The starting design is a 92-residue minibinder that lays two helices against its target, a pyridoxamine 5'-phosphate oxidase N-terminal domain-containing protein. Every structure and binding effect described here is computed, and none has been measured.

Target sequence: MKLGQDEMRSRFERERSVRLATVDERGGAHVVPVIFVVDGDILYSPTDRPKNGAPRPKRLRNLDHDQRVTVLADLYDDDWLKAWWVRLRGTGRVVGESPERTRALGLLDRKYGQFDGPRYLRDGGPVLAVDIKDWLGWAFSDRPAQTDRPRPWHERLRRRPR

Starting binder sequence: GGQTAAEKAADAEVNEVELSMGRQYLGKFQRYAEAIRDASNDVKQELVNQLVLFKAFHQRERAKSKSEDHKKQLKKIIKKTAKLIKKVQLSM

Predicted structure:
């Protein structure tokens, strides 16, 4: 079933790792896992600081040529009731030293609770921001998956004859 | 009212993935039914209970759908699911 806006946001924002897609200079897809926060209509994702002449991450370099960004969160499980996906699309931009970067890093620190917390995020690179244009999502169940669930029903169906 | 062009495009994307997921899980259910041919009736009943829910999900999606092609493909999944329910029940 197609998901409504509140359910899409709820499921997406609970995820800790999502798939961020950018478009390279040849029009090819570049896809990597990222951590993130959503604040209103903006997704923020941190990047590492390049060392001694190393290039910026590919996902940032791709924004120089094409600002289109797609981000996917999903769950696949052998229990059909748990399957869902949520996709957002938007315009990507690179956020350097600014009040926006400081605010985004604060949000990221609250979500991920890094052991080195603000120090890690403070010493990182620019933030990738996505100005979100649209959401689309689907699930078999109208209830979101829980992290601590009973053993799935289908595991009881698997008998190994001896 | 009617659907906008953007709403129709969004529905078409969701419908395509929904049908693909429905067919994939139906295939899994068919393999589960074969794997439990010699299992107890309570194991078979658990599969039937899931198939009833799976069928009901697709029936609700068919009733809500605004696409005649989507409705037709959902009907195929519903019929195959009903057939599988009968097959498992007859093995009990």
């Amino acid at each position: 079933m197609k998901l409504g806006q509140d359910e899409m946001r709820s499921r997406f924002e609970r995820e800790r790792s999502v798939r961020l897609a950018t478009v390279d200079e040849r029009g090819g897809a570049h896809v990597v896992p990222v951590i993130f926060v959503v604040d209103g209509d903006i997704l923020y994702s941190p990047t590492d600081r390049p060392k001694n002449g190393a290039p910026r991450p590919k996902r940032l370099r791709n924004l120089d040529h094409d600002q289109r960004v797609t981000v996917l969160a999903d769950l696949y499980d052998d229990d059909w009731l748990k399957a869902w996906w949520v996709r957002l699309r938007g315009t990507g931009r690179v956020v350097g030293e600014s009040p926006e970067r400081t605010r985004a890093l604060g949000l990221l620190d609250r979500k991920y609770g890094q052991f080195d917390g603000p120090r890690y995020l403070r010493d990182g690179g620019p933030v990738l921001a996505v100005d979100i244009k649209d959401w689309l999502g689907w699930a078999f169940s109208d209830r979101p998956a829980q992290t601590d669930r009973p053993r799935p029903w289908h595991e009881r169906l698997r008998r190994r004859p001896r | 009212g009617g659907q906008t062009a953007a709403e129709k495009a969004a529905d078409a994307e969701v419908n395509e993935v929904e049908l693909s997921m429905g067919r994939q899980y139906l295939g899994k259910f068919q393999r589960y039914a074969e794997a439990i041919r010699d299992a107890s009736n309570d194991v078979k009943q658990e599969l039937v209970n899931q198939l009833v829910l799976f069928k009901a999900f697709h029936q609700r999606e068919r009733a809500k759908s605004k696409s005649e092609d989507h409705k037709k493909q959902l009907k195929k999944i519903i019929k195959k699911t009903a057939k599988l329910i009968k097959k498992v029940q007859l093995s009990m």

The binder's first helix runs across the target's strand residues Trp85, Leu136 and Trp138, then past Phe140 and a loop bearing Tyr76 and Asp78. Its second helix meets the target's Met1, Trp80, Trp153 and Arg156. Aromatic packing fills much of the interface, with salt bridges scattered around it. All mutations are in the binder, and each variant is built on the current lead, initially the starting design.

## Variant 1

Does M21F/Y25F/K28R/Y32H weaken binding?

Prediction: Yes, it does. All four sites lie on the first helix. Phe21 keeps methionine's contacts with the target's Trp138 and Phe140 and adds Tyr76 and Trp85. Phe25, lacking a hydroxyl, loses the hydrogen bond to the target's Asp77 backbone. Arg28 still pairs with the target's Asp78, but the hydrogen bond to Tyr76 passes to the binder's Gln24. His32 holds the target's Trp153 and releases His154. These mixed changes single out no cause.

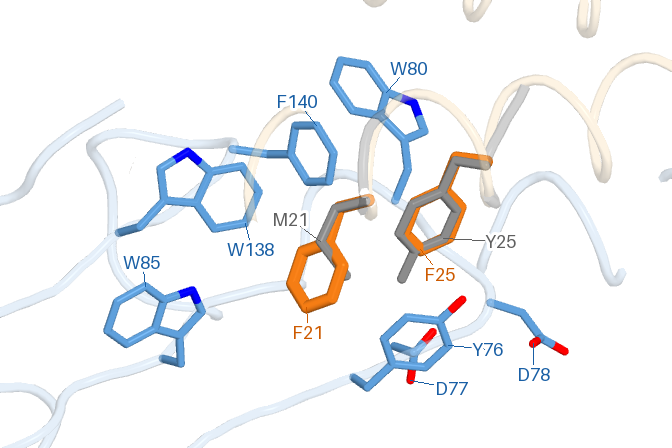
Y25F and M21F near the target's Tyr76, Trp138 and Phe140, with old side chains gray, new ones orange and target residues blue. Here and below, any dashes link polar atoms that lie close in one sampled model; a bond that most other predictions lack is treated as absent in the text.

## Variant 2

Relative to the current lead, is E13Q/K28L/E61D a tighter or a looser binder?

Prediction: Much looser, with no reliable placement on the target. In the lead, Glu13 and Lys28 form salt bridges with the target's Arg87 and Asp78, which neutral glutamine and leucine cannot make. Aspartate also shortens the side chain resting on the target's Met1. The losses may add up, though their shares are unknown.

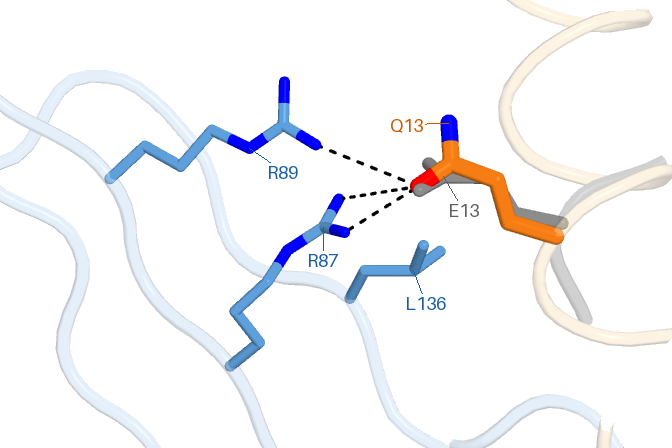
E13Q beside the target's Arg87, Arg89 and Leu136.

## Variant 3

Is binding worse or better with Y25F/E46R/F54W/E61D?

Prediction: Far worse, and the complex is too uncertain to yield contacts. On the second helix, Glu46 pairs with the target's Arg156, so arginine could turn attraction into repulsion. Phe54 fits against the target's Trp80 and Phe140, where tryptophan may be too bulky. The lost hydroxyl at 25 and shorter acid at 61 cannot be judged separately.

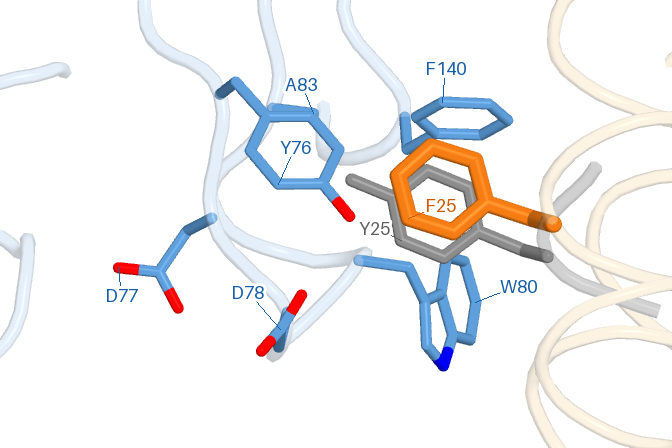
Y25F among the target's Tyr76, Asp77, Asp78, Trp80 and Phe140.

## Variant 4

With Q3G/M21P/Y25F/D38G, is binding tightened or loosened?

Prediction: Greatly loosened, by the look of it, with no convincing bound arrangement. Gln3 and Asp38 sit in binder loops without lasting target contacts, whereas Met21 lies within the first helix against the target's Trp138 and Phe140. Proline cannot donate a backbone hydrogen bond and tends to kink helices, making it a likelier suspect than the glycines or Phe25.

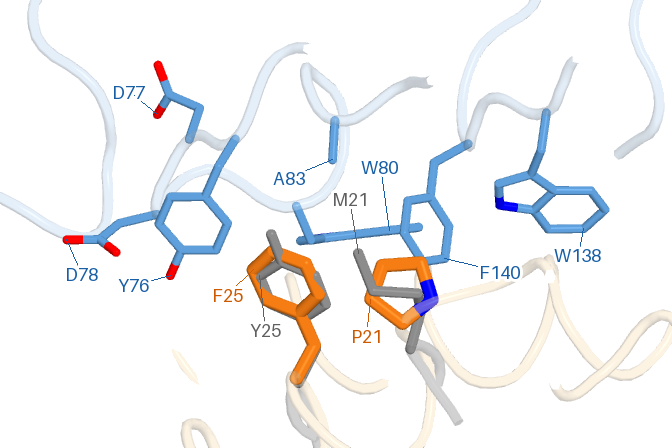
Y25F and M21P near the target's Tyr76, Trp80, Trp138 and Phe140.

## Variant 5

Does V17T/Y25F/F57W weaken binding?

Prediction: No, it strengthens it. Threonine preserves valine's branched shape and its packing on the target's Trp85, while adding a hydrogen bond to that residue and contact with Trp138. Trp57 keeps phenylalanine's contacts with the target's Met1, Trp80 and Phe140, and its ring NH can now bond to the Phe140 backbone. Phe25 again gives up the bond to the target's Asp77 but stays against Tyr76, Asp78, Trp80 and Phe140.

Nearby, the binder's Met21 gains contact with the target's Tyr76 as Lys28 loses its bond there. Adding hydrogen bonds while preserving packing plausibly explains the gain, although no mutation is tested alone. All three carry forward in the new lead.

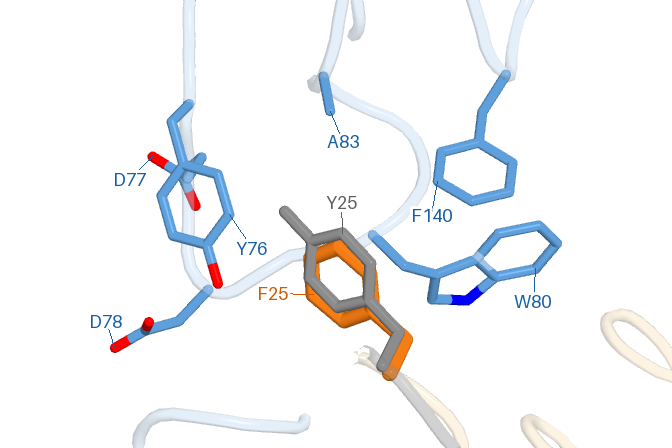
Y25F beside the target's Tyr76, Asp77, Asp78, Trp80 and Phe140.

## Variant 6

Is E18K/I36W/A39E a tighter or a looser binder than the current lead?

Prediction: Much looser. Lys18 still touches the target's Trp138 but loses glutamate's hydrogen bonds to that residue and the Met1 backbone. The binder's Thr17 switches its bond from Trp85 to Trp138. Trp36 retains the target's Leu157 and adds packing and a backbone bond at Arg159, while loop residue Glu39 finds no lasting partner. Swapping an acceptor for a donor at 18 may cost more than Trp36 adds.

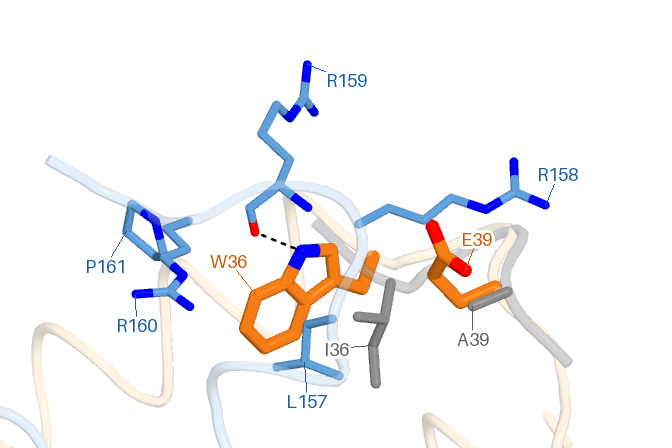
I36W and A39E along the target's stretch from Leu157 to Pro161.

## Variant 7

Is binding worse or better with V14E/K28Q/F29L/L53D?

Prediction: Far worse, leaving no dependable model of the complex. Val14 nestles against the target's Leu136 and Trp138, where a charge is probably costly to bury. Gln28 cannot form the salt bridge to the target's Asp78, and Leu29 removes an aromatic ring from Trp80 and Trp153. Aspartate, a poor helix former, replaces a leucine that only grazes the target's Trp80.

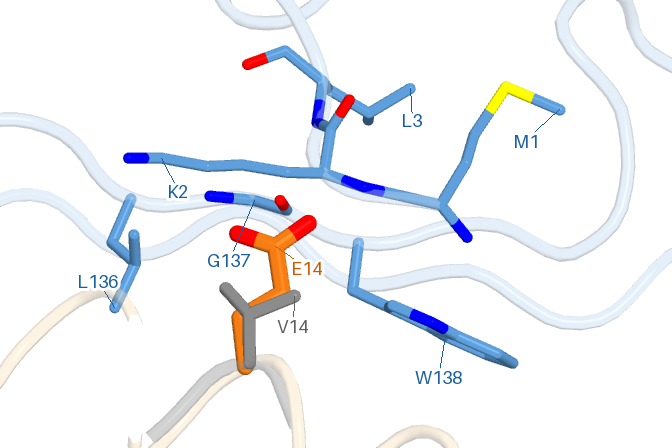
V14E, overlaid on the lead's pose, near the target's Lys2, Leu136 and Trp138.

## Variant 8

Does E18L/M21F/L53V/F54L tighten or loosen binding?

Prediction: It appears to loosen it greatly, and the binder's position is unresolved. Leucine cannot make Glu18's bonds to the target's Met1 and Trp138. Phe21 puts a rigid ring where flexible methionine fits among the target's Tyr76, Trp138 and Phe140. Leu54 and Val53 shrink the side chains facing the target's Trp80. Staying hydrophobic may not be enough when shapes change.

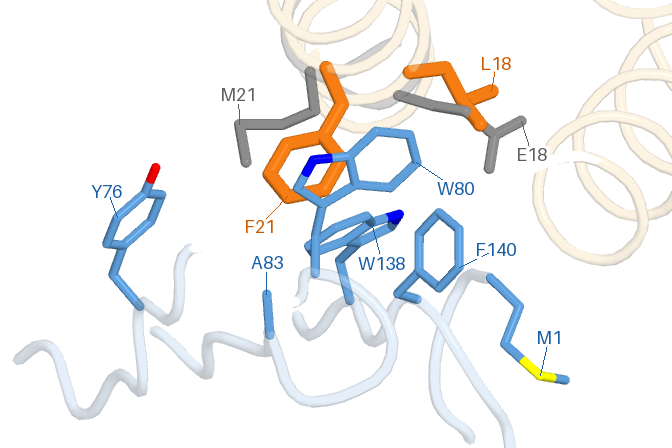
M21F and E18L near the target's Met1, Tyr76, Trp138 and Phe140.

## Variant 9

Does A10F/E13W/Q50W weaken binding?

Prediction: Yes, severely, and no trustworthy complex emerges. Large rings replace Ala10 and Glu13 beside the target's Leu136, removing the salt bridge to Arg87. A third replaces Gln50, whose amide bonds to the target's Trp80 and Trp153. Crowding and the loss of that polar link are plausible causes.

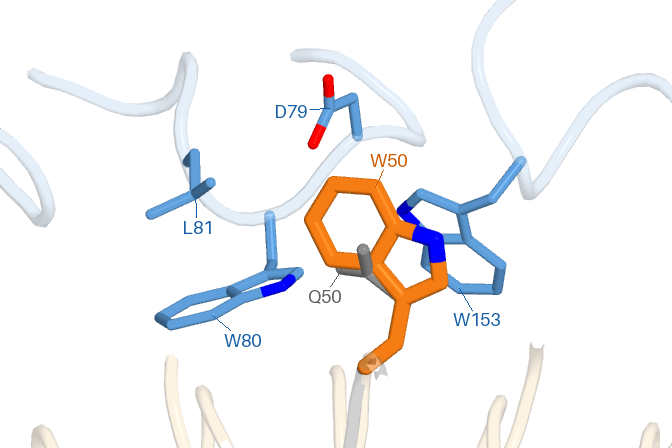
Q50W, overlaid on the lead's pose, among the target's Asp79, Trp80, Leu81 and Trp153.

## Variant 10

Compared with the current lead, does E13I/E46D/Q50E/L53M bind more tightly or more loosely?

Prediction: More tightly. Ile13 gives up the salt bridge to the target's Arg87 but packs on Trp85 as well as Leu136, which the binder's Ala10 now also contacts. The shorter Asp46 lets go of the target's Arg156, and Glu50 takes over, pairing with both Arg156 and Arg149. Glu50 keeps the hydrogen bond to the target's Trp80 and packs on Trp153, though it no longer bonds to it. Met53 only brushes the target.

The two arginines may offset Glu50's closeness to the target's negatively charged Asp79, while isoleucine suits the hydrophobic strand surface. The credit cannot be divided, and all four mutations carry forward in the new lead.

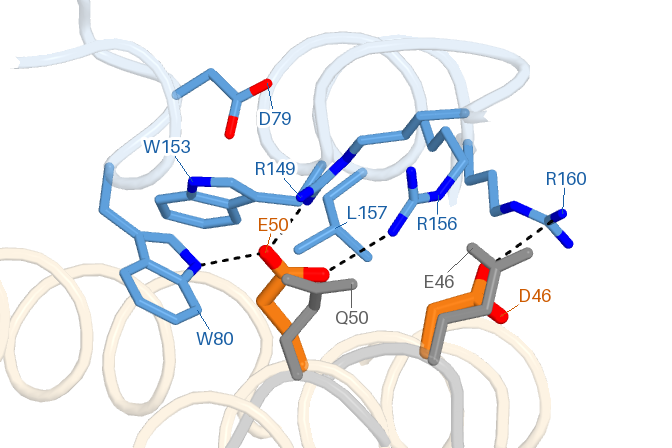
Q50E and E46D near the target's Asp79, Trp80, Arg149, Trp153 and Arg156.

## Variant 11

Is binding worse or better with M21L/D46G/L47R?

Prediction: Far worse, with no clear docking position. Branched leucine may not reproduce Met21's fit among the target's Tyr76, Trp138 and Phe140. Asp46 has no stable partner and Leu47 only skims the target's Leu157, but glycine could destabilize the second helix, and Arg47 adds positive charge near an arginine-rich part of the target.

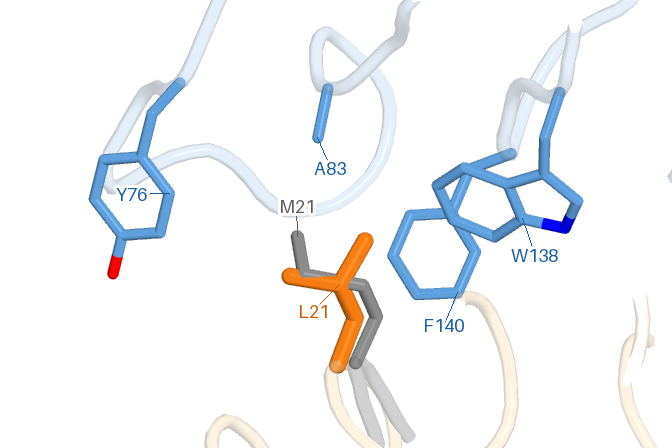
M21L, overlaid on the lead's pose, beside the target's Tyr76, Trp138 and Phe140.

## Variant 12

With E18A/F25W/D46E/E50D, is binding tightened or loosened?

Prediction: Greatly loosened, it seems. Ala18 loses both hydrogen bonds and scarcely reaches the target's Trp138. Trp25 trades the target's Tyr76 for Asp79, and the binder's Phe29 shifts from Trp153 to Trp80. Asp50 bonds to the target's Trp80 and Trp153 and retains Arg149, while Glu46 reclaims Arg156. Since both arginines remain paired, the changes at 18 and 25 look the likelier causes.

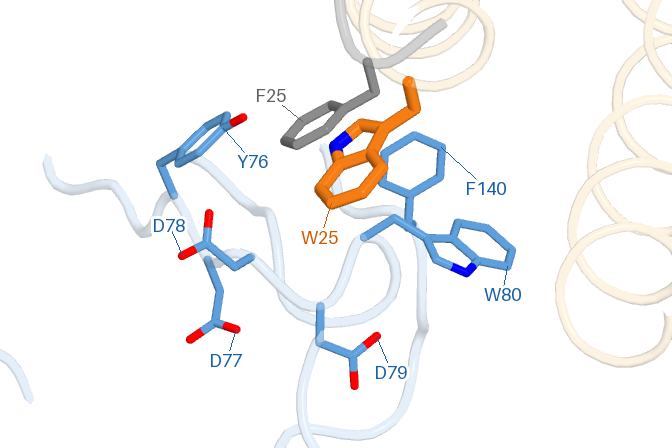
F25W among the target's Tyr76, Asp78, Asp79, Trp80 and Phe140.

## Variant 13

Does Y32H/D38G/M53L/E61S weaken binding?

Prediction: Yes, it does. His32 keeps tyrosine's contacts with the target's Trp153 and Leu157, and Leu53 remains marginal. Gly38 removes a salt bridge that Asp38 makes with the target's Arg162 in this lead, and Ser61 no longer reaches Met1. The binder's unchanged Glu18 also loses both hydrogen bonds, suggesting that the grip around the target's N-terminus has slackened.

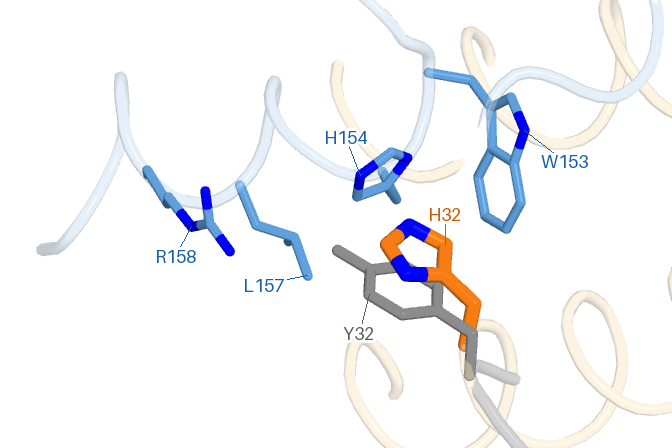
Y32H beside the target's Trp153, His154 and Leu157.

## Variant 14

Relative to the current lead, is E18Y/F25M/Y32W a tighter or a looser binder?

Prediction: Much looser, with no credible bound structure. Tyrosine replaces the carboxylate that bonds to the target's Met1 and Trp138. Methionine removes the ring lying among the target's Tyr76, Trp80 and Phe140, and Trp32 adds bulk against Trp153 and Leu157. Any of these could spoil the first helix's fit.

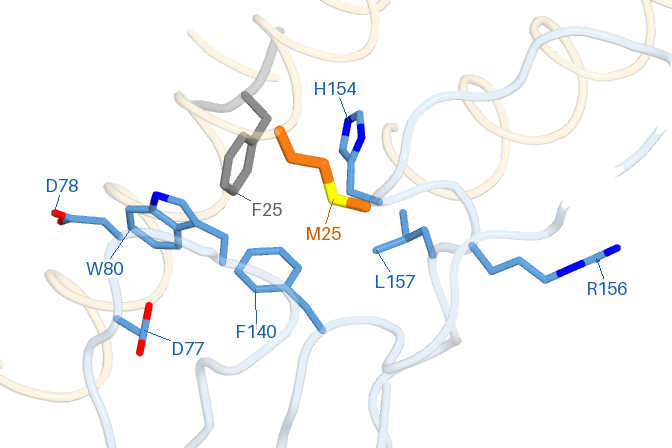
F25M near the target's Asp77, Asp78, Trp80 and Phe140.

## Variant 15

Is binding worse or better with V14F/E18I/F25I/F29M?

Prediction: Far worse, and the binder finds no settled place. Phe14 may overfill valine's site against the target's Trp85, Leu136 and Trp138, and Ile18 cannot make glutamate's hydrogen bonds. Ile25 and Met29 remove the rings that meet the target's Trp80 and Trp153, respectively.

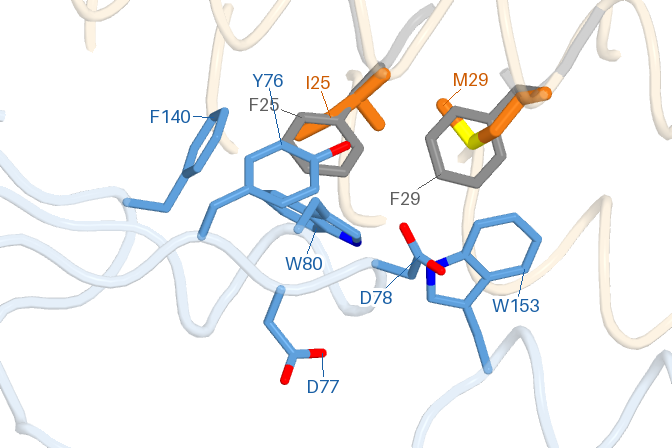
F25I and F29M, overlaid on the lead's pose, near the target's Tyr76, Trp80, Phe140 and Trp153.

## Variant 16

Does V14I/D38Q/D42I/D46L tighten or loosen binding?

Prediction: It seems to loosen it greatly, leaving the complex ill defined. Ile14 adds just one carbon against the target's strands, and Gln38 cannot form the salt bridge to Arg162. Asp42 and Asp46 have no lasting target contacts, so contacts alone explain little of so large a drop. Removing three negative charges may reduce attraction to the target's arginines.

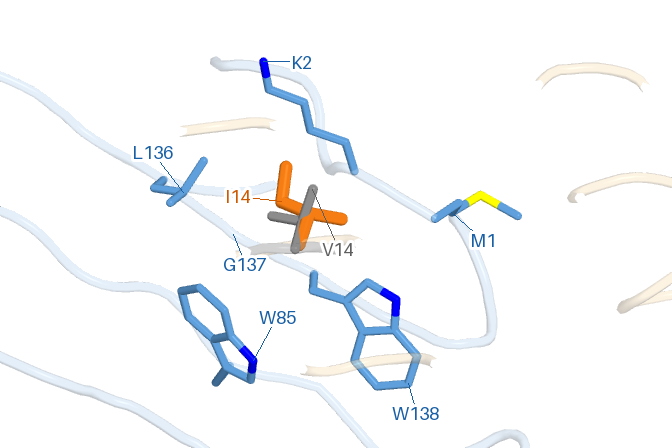
V14I, overlaid on the lead's pose, beside the target's Trp85, Leu136 and Trp138.

## What this target wants

The best design overall is variant 10, which combines V17T/Y25F/F57W with E13I/E46D/Q50E/L53M. Its interface is modelled with confidence, and it is predicted to bind better than the starting design.

Final binder sequence: GGQTAAEKAADAIVNETELSMGRQFLGKFQRYAEAIRDASNDVKQDLVNELVMFKAWHQRERAKSKSEDHKKQLKKIIKKTAKLIKKVQLSM

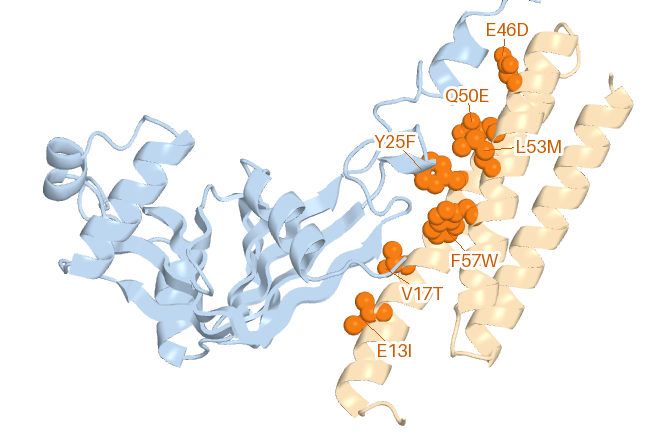
The final complex, with the target pale blue, the binder pale orange and side chains that differ from the start as orange spheres.

Because mutations always come in groups, the preferences at single positions are inferences. Along the first helix, the predictions favor compact side chains, Ile13, Val14 and Thr17, over the target's Trp85, Leu136 and Trp138. They favor Glu18 as a hydrogen-bond acceptor for the target's Met1 backbone and Trp138, and flexible Met21 against Trp138 and Phe140. Every variant replacing either residue fares worse.

Around the target's Trp80, Phe140 and Trp153, the predictions favor aromatic rings at binder positions 25, 29, 32, 54 and 57, with Trp57 adding a bond to the target's backbone. They also favor matched charges: Lys28 opposite the target's Asp78, Asp38 opposite Arg162, and Glu50 reaching Arg149 and Arg156. The tyrosine hydroxyl at 25 and the salt bridge from 13 appear dispensable.

The predictions disfavor proline within the first helix, charge or extra bulk at 14, a large ring at 50, the loss of interface aromatics, and positive charge facing the target's arginines.